# Designing a minibinder for a DUF7352 protein

The target is a DUF7352 domain-containing protein from Bacteroidales.

Target sequence: MKRIFKYELIVADHSKLCLPIGSRILSVQVQRGTVCLWAIVDEYQKELCFVDIYMYGTGQHVSDADLAGKRFAGTVQLGDLVCHVFLEYDENVQYLIV

Starting binder sequence: SVSREDRESVLRQAERILRENAREGADPAINQILNVVLDFYPSAVALRVAQAIAEAFRDADDDPEKKVRNSLEAIRRILEAQ

Computed backbone of the complex, before any changes:
Amino acid sequence: MKRIFKYELIVADHSKLCLPIGSRILSVQVQRGTVCLWAIVDEYQKELCFVDIYMYGTGQHVSDADLAGKRFAGTVQLGDLVCHVFLEYDENVQYLIV
Amino acid sequence: SVSREDRESVLRQAERILRENAREGADPAINQILNVVLDFYPSAVALRVAQAIAEAFRDADDDPEKKVRNSLEAIRRILEAQ
């Protein structure tokens, strides 16, 4: 049975999120002052994997090497802070583009 | 390598996180504990820790204290084997 779960993210240049394999990432947004990621997960899947999360500020210099292999997930605002969230993951995770 | 002092610090923080989340499910505990484990251990170790917590929560029924105890026991075994 698949469900949509919410994951609270820390604000950091780089962090990791643990999800079941086969999860599908929906979106990244702010909810009640917290950066959150929603994903469709199989709650009965026992095998887990990582998603790497990278956050860049507006005006921050980024190189092609920084962005290679990463997928843009969204731009979010926390007060005066604007973060551009990128994800890096292998074939065990999918991104649901809508 | 990770010192005994650092391992015990990780286990104390893991216990606190487990107790705060035992009634809410495994996912919040797993993802908070990963942040602590990754400061000291490789990602492969952190992943084994995450899987062990998920198993311990499944096997403990609706008993929060059993979830905490079994998870900590599994985490300790994994970290001590490193």

Every structure and outcome here is a computer prediction, not a laboratory measurement.

## 1. Leu47Ile

Leu47, in the binder's helix 3, packs against the target's Leu48 and Phe50. Is Leu47Ile predicted to improve on the working design, for now the starting sequence?

Result: No, it is a large step backward. The binder cannot be placed reliably on the target. Isoleucine is just as hydrophobic but branches nearer the backbone, so shape probably matters here.

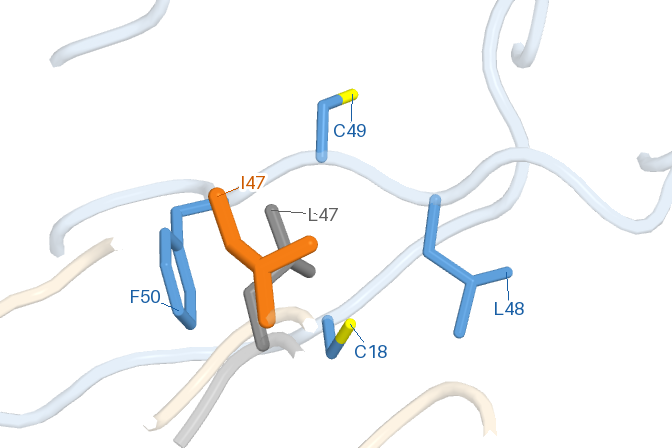
Leu47Ile near target Leu48 and Phe50, with the old side chain gray, the new one orange and target residues blue. Here and below, any dashes link polar atoms that lie close in one sampled model; the text counts only contacts that most of the models share.

## 2. Asp27Leu

Asp27, in binder helix 2, lies against the target's aromatic Phe5 and Tyr7. How does Asp27Leu look for predicted binding?

Result: Unremarkable, with binding about unchanged, so Asp27 stays. Leucine only grazes target Tyr7 and Cys18. Removing the charge is apparently not enough without a snug fit.

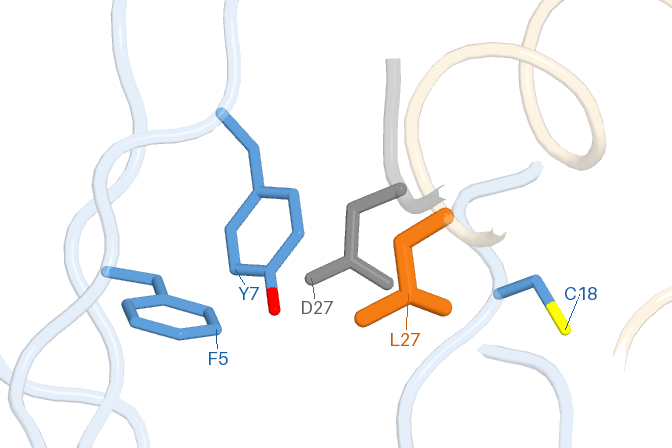
Asp27Leu with target Phe5, Tyr7 and Cys18.

## 3. Ser43Lys

Ser43, in binder helix 3, rests on the target's Lys16 and Phe50. What happens to predicted binding when the binder carries Ser43Lys?

Result: It probably deteriorates. No dependable binding arrangement emerges. Lysine may be too long for the space, and its positive charge could repel target Lys16.

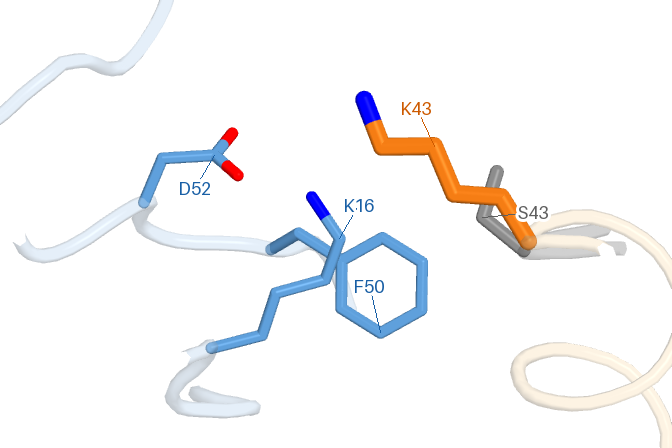
Ser43Lys with target Lys16, Phe50 and Asp52.

## 4. Ala50Ile

Ala50, also in binder helix 3, just brushes the target's Cys18 and Leu48. If the Ala50Ile variant were built, would it be expected to beat the working design?

Result: Probably not; it would fall short. Its position on the target is uncertain. A light contact need not mean spare room, and isoleucine may push the surfaces apart.

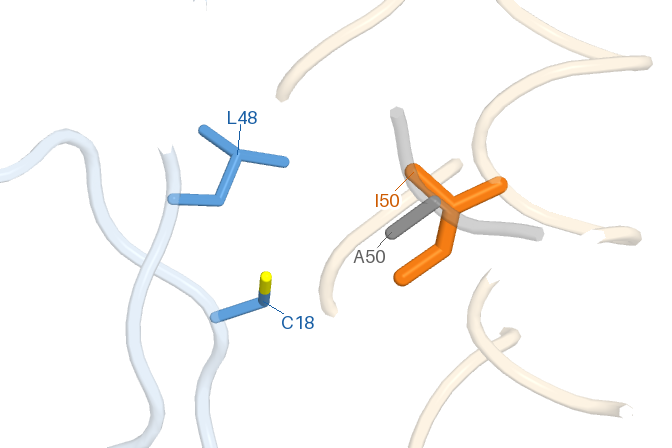
Ala50Ile with target Cys18 and Leu48.

## 5. Asn31Trp

Asn31, in binder helix 2, packs against target Leu17 and Cys18 and hydrogen-bonds to the backbone of Cys18. In which direction, if any, does Asn31Trp move predicted binding?

Result: Downward. The modelled complex is too uncertain to show contacts. Asparagine's small amide suits the exposed backbone of a strand, and a bulky ring probably cannot reproduce that bond.

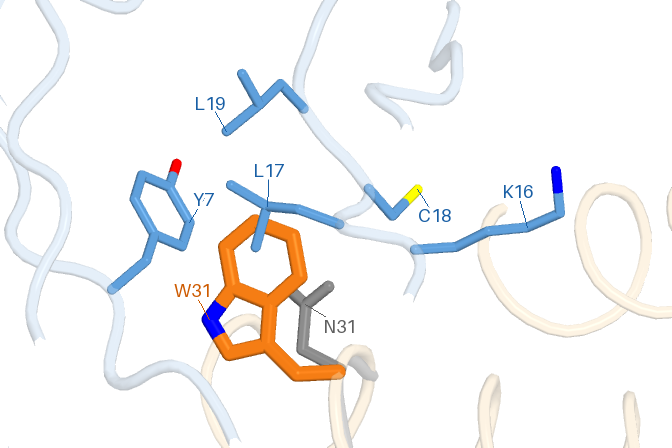
Asn31Trp, overlaid on the earlier design's pose, with target Tyr7, Leu17 and Cys18.

## 6. Asp27Tyr

Asp27Tyr puts a ring where the binder's aspartate meets target Phe5 and Tyr7. What does it do to the modelled interaction?

Result: It loosens it. The binder finds no convincing placement. Aromatic neighbours do not guarantee stacking, and tyrosine may be too broad and rigid for this spot.

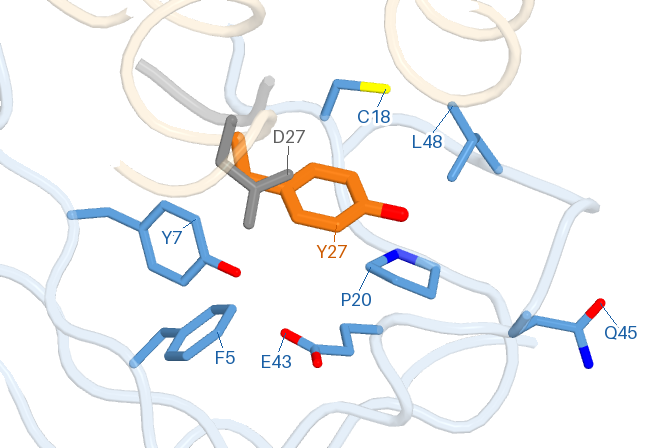
Asp27Tyr with target Phe5, Tyr7, Cys18 and Leu48.

## 7. Asn31Arg

Asn31Arg replaces the binder's hydrogen-bonding partner for target Cys18 with a long, charged residue. Is this predicted to improve on the working design?

Result: No, it is a step backward, with no trustworthy view of the interface. Arginine can donate hydrogen bonds, but this result and tryptophan's suggest that the position needs asparagine's short reach.

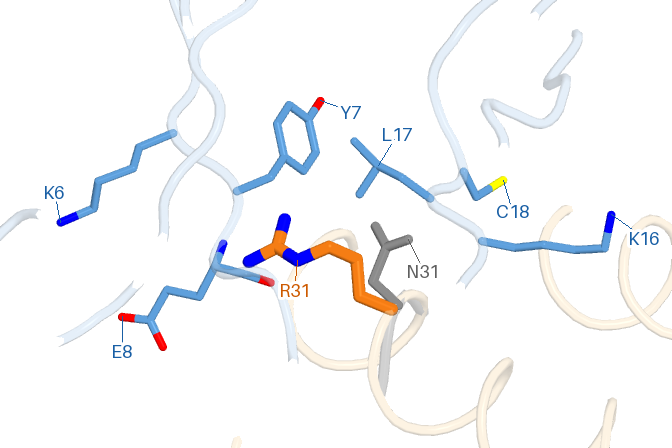
Asn31Arg, overlaid on the earlier design's pose, with target Tyr7, Leu17 and Cys18.

## 8. Leu38Ser

Leu38, in binder helix 2, leans on the target's Lys16. How does Leu38Ser look for predicted binding?

Result: Poor; binding deteriorates, and the binder's placement becomes doubtful. Lysine's charged tip sits on a hydrocarbon stem, which leucine probably covers better than a small, polar serine can.

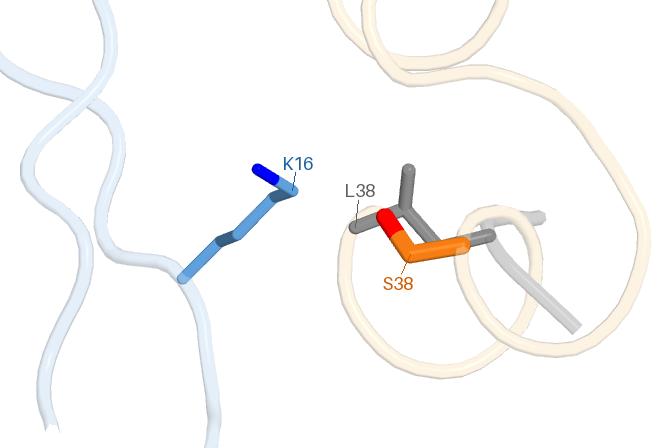
Leu38Ser with target Lys16.

## 9. Ala50Leu

Ala50Leu enlarges the binder alanine that lightly touches target Cys18 and Leu48. What happens to predicted binding?

Result: It probably deteriorates. No reliable complex is obtained. Leucine and isoleucine branch differently yet both lose ground, which points to size as the problem.

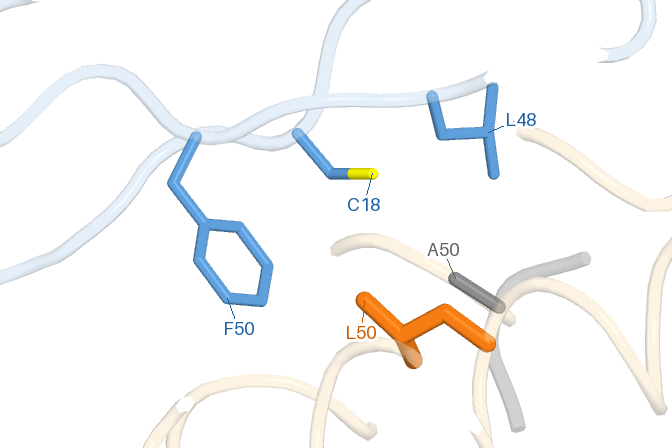
Ala50Leu with target Cys18, Leu48 and Phe50.

## 10. Ser43Tyr

Ser43Tyr swaps the binder serine beside target Lys16 and Phe50 for an aromatic residue. Would this variant, if built, be expected to beat the working design?

Result: Probably not; it would fall short. How it sits on the target is unresolved. Tyrosine is uncharged, so crowding is the simplest explanation covering both it and lysine.

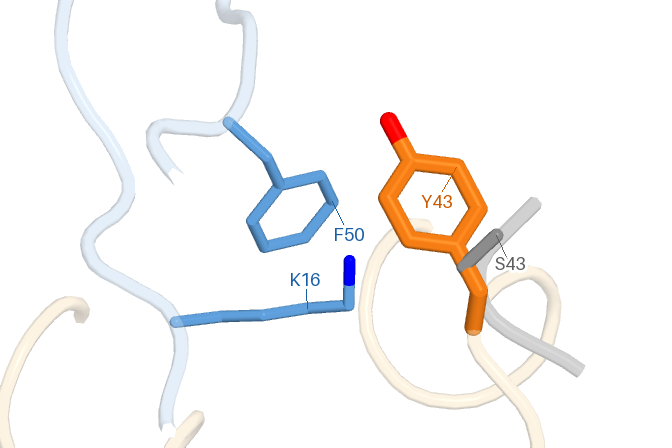
Ser43Tyr with target Lys16 and Phe50.

## 11. Leu47Ala and Arg58Gln

In binder helix 3, Leu47 packs on target Leu48 and Phe50, while Arg58 lies against target Lys46, bringing two positive charges close. Which way, if at all, do Leu47Ala and Arg58Gln together move predicted binding?

Result: Downward, with no well-defined complex. Lost hydrophobic packing may outweigh any relief from repulsion, but the two mutations' effects cannot be separated.

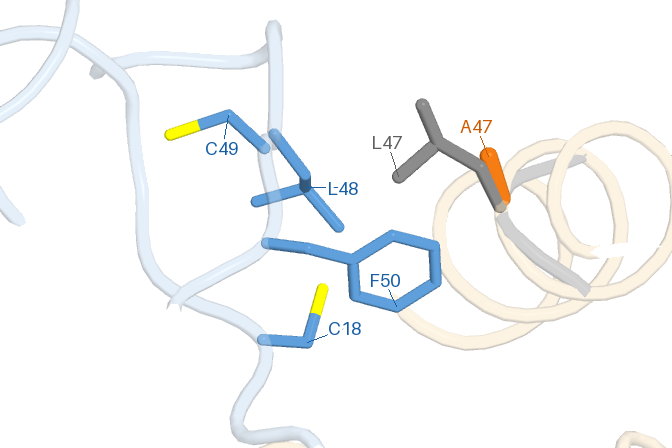
Leu47Ala, overlaid on the earlier design's pose, with target Leu48, Cys49 and Phe50.

## 12. Asp27Trp and Asn35Trp

In binder helix 2, Asp27 touches target Phe5 and Tyr7, and Asn35 touches target Ile10. What do Asp27Trp and Asn35Trp together do to the modelled interaction?

Result: They loosen it, leaving the binder's position unclear. Excess bulk at position 27 would agree with the tyrosine result, though either tryptophan could be responsible.

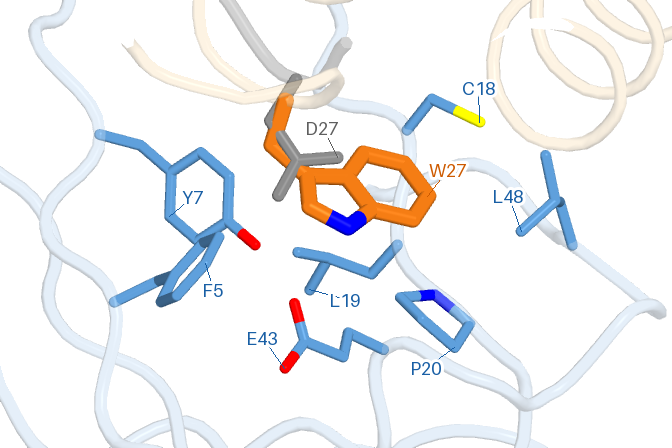
Asp27Trp with target Phe5, Tyr7, Cys18 and Leu48.

## 13. Asp27Met

Asp27Met places an unbranched, sulfur-containing side chain where the binder's aspartate contacts target Phe5 and Tyr7. Is it predicted to improve on the working design?

Result: Yes, by a large margin, and it becomes the working design. Met27 packs against target Cys18 instead. Slim, flexible and nonpolar, it can probably settle onto a surface that branched leucine only grazes and that rings fit poorly.

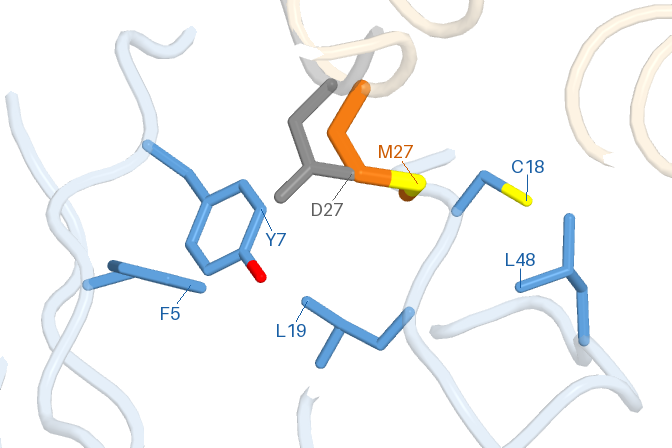
Asp27Met with target Phe5, Tyr7, Cys18 and Leu48.

## 14. Leu38Trp

Leu38Trp, added to the Met27 design, enlarges the binder residue resting on target Lys16. How does it look for predicted binding?

Result: Very poor; binding deteriorates sharply, so Leu38 stays. Trp38 spreads over target His14, Ser15 and Lys16, and binder Asn35 packs against target Ile10. These added contacts do not explain the loss. With serine also unfavorable, leucine's intermediate size seems to suit the site.

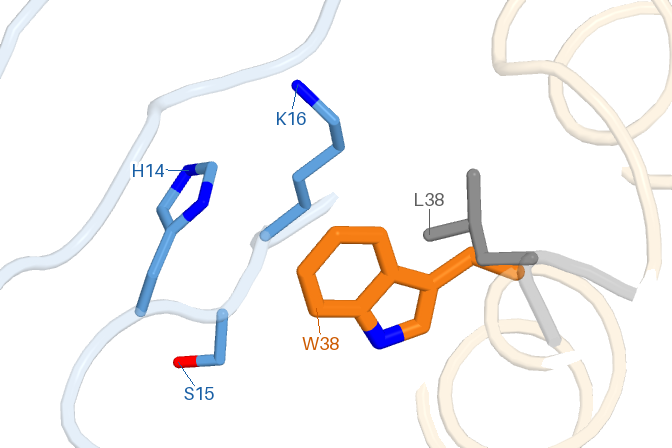
Leu38Trp with target His14, Ser15 and Lys16.

## 15. Val36Pro

Val36, in binder helix 2, makes no consistent contact with the target. What happens to predicted binding when the Met27 design carries Val36Pro?

Result: It probably improves, and Pro36 joins the working design. Proline makes no consistent target contact either, but binder Ala46 now packs against target Phe50. Proline often kinks a helix and may shift the binder into a better fit, although the contacts do not establish this.

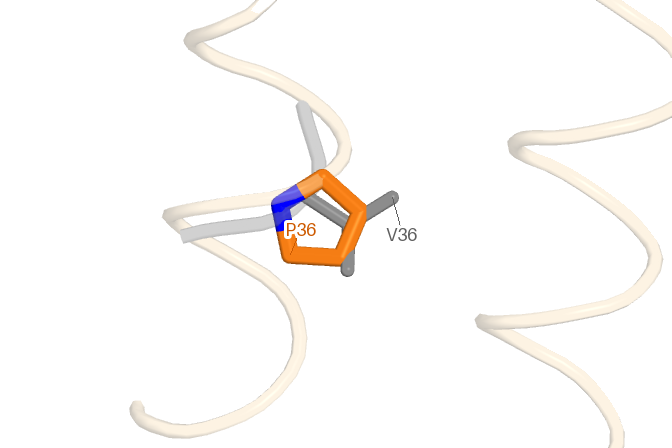
Val36Pro, with no target residue close enough to be drawn.

## 16. Asn35Lys and Ala54Asp

In the working design, Asn35 of helix 2 only skims target Ile10, and Ala54 of helix 3 only skims target Leu48. Would a variant adding Asn35Lys and Ala54Asp be expected to bind better?

Result: Most likely, yes, and both mutations are kept. Lys35 has no lasting target contact, while Asp54 packs against target Leu48. Binder Leu34 gains contact with target Lys16, and Met27 loses one with target Leu48.

Binder Arg58 now hydrogen-bonds to the backbone of target Glu43 and Gln45, and its charge no longer sits close to that of target Lys46. Asp54, one helical turn away, may help orient the arginine, but neither mutation is tested alone.

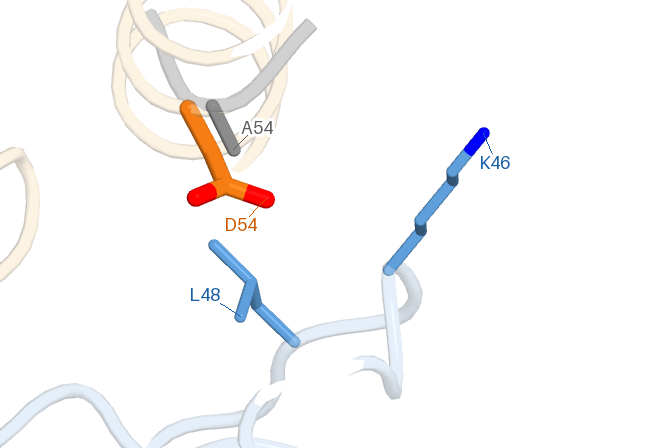
Ala54Asp with target Lys46 and Leu48.

## What this target wants from a binder

The best design carries Asp27Met, Asn35Lys, Val36Pro and Ala54Asp. It is predicted to bind far better than the starting design, with a confidently modelled interface.

Final binder sequence: SVSREDRESVLRQAERILRENAREGAMPAINQILKPVLDFYPSAVALRVAQAIDEAFRDADDDPEKKVRNSLEAIRRILEAQ

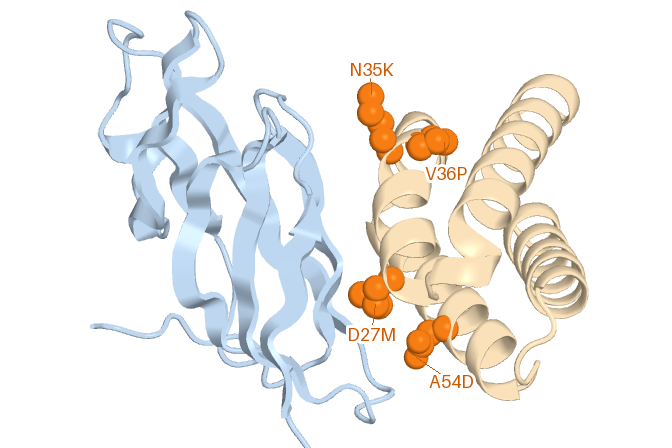
The final complex, with the target pale blue, the binder pale orange and the side chains that differ from the start as orange spheres.

Binder helices 2 and 3 cover the target's strand residues Lys16, Cys18 and Leu48 to Phe50. On helix 2, the predictions favor a flexible, nonpolar methionine at 27, joining Ile30 against target Cys18, and a short asparagine at 31 to bond with that cysteine's backbone. They favor a medium-sized leucine at 38 against target Lys16, which binder Leu34 also touches.

On helix 3, they favor leucine at 47 against target Leu48, Cys49 and Phe50, with small residues at 43 and 50. Polar side chains meet the target's backbone: Gln51 bonds to Leu48, and Arg58 to the loop residues Glu43 and Gln45. Binder Pro36 appears to help indirectly, while Lys35 and Asp54 are supported only as a pair.

The predictions argue against aromatic rings at binder position 27, bulky replacements at 31, 43 and 50, a much smaller or larger residue at 38, and even the conservative switch to isoleucine at 47. Throughout, they favor a close fit over added bulk.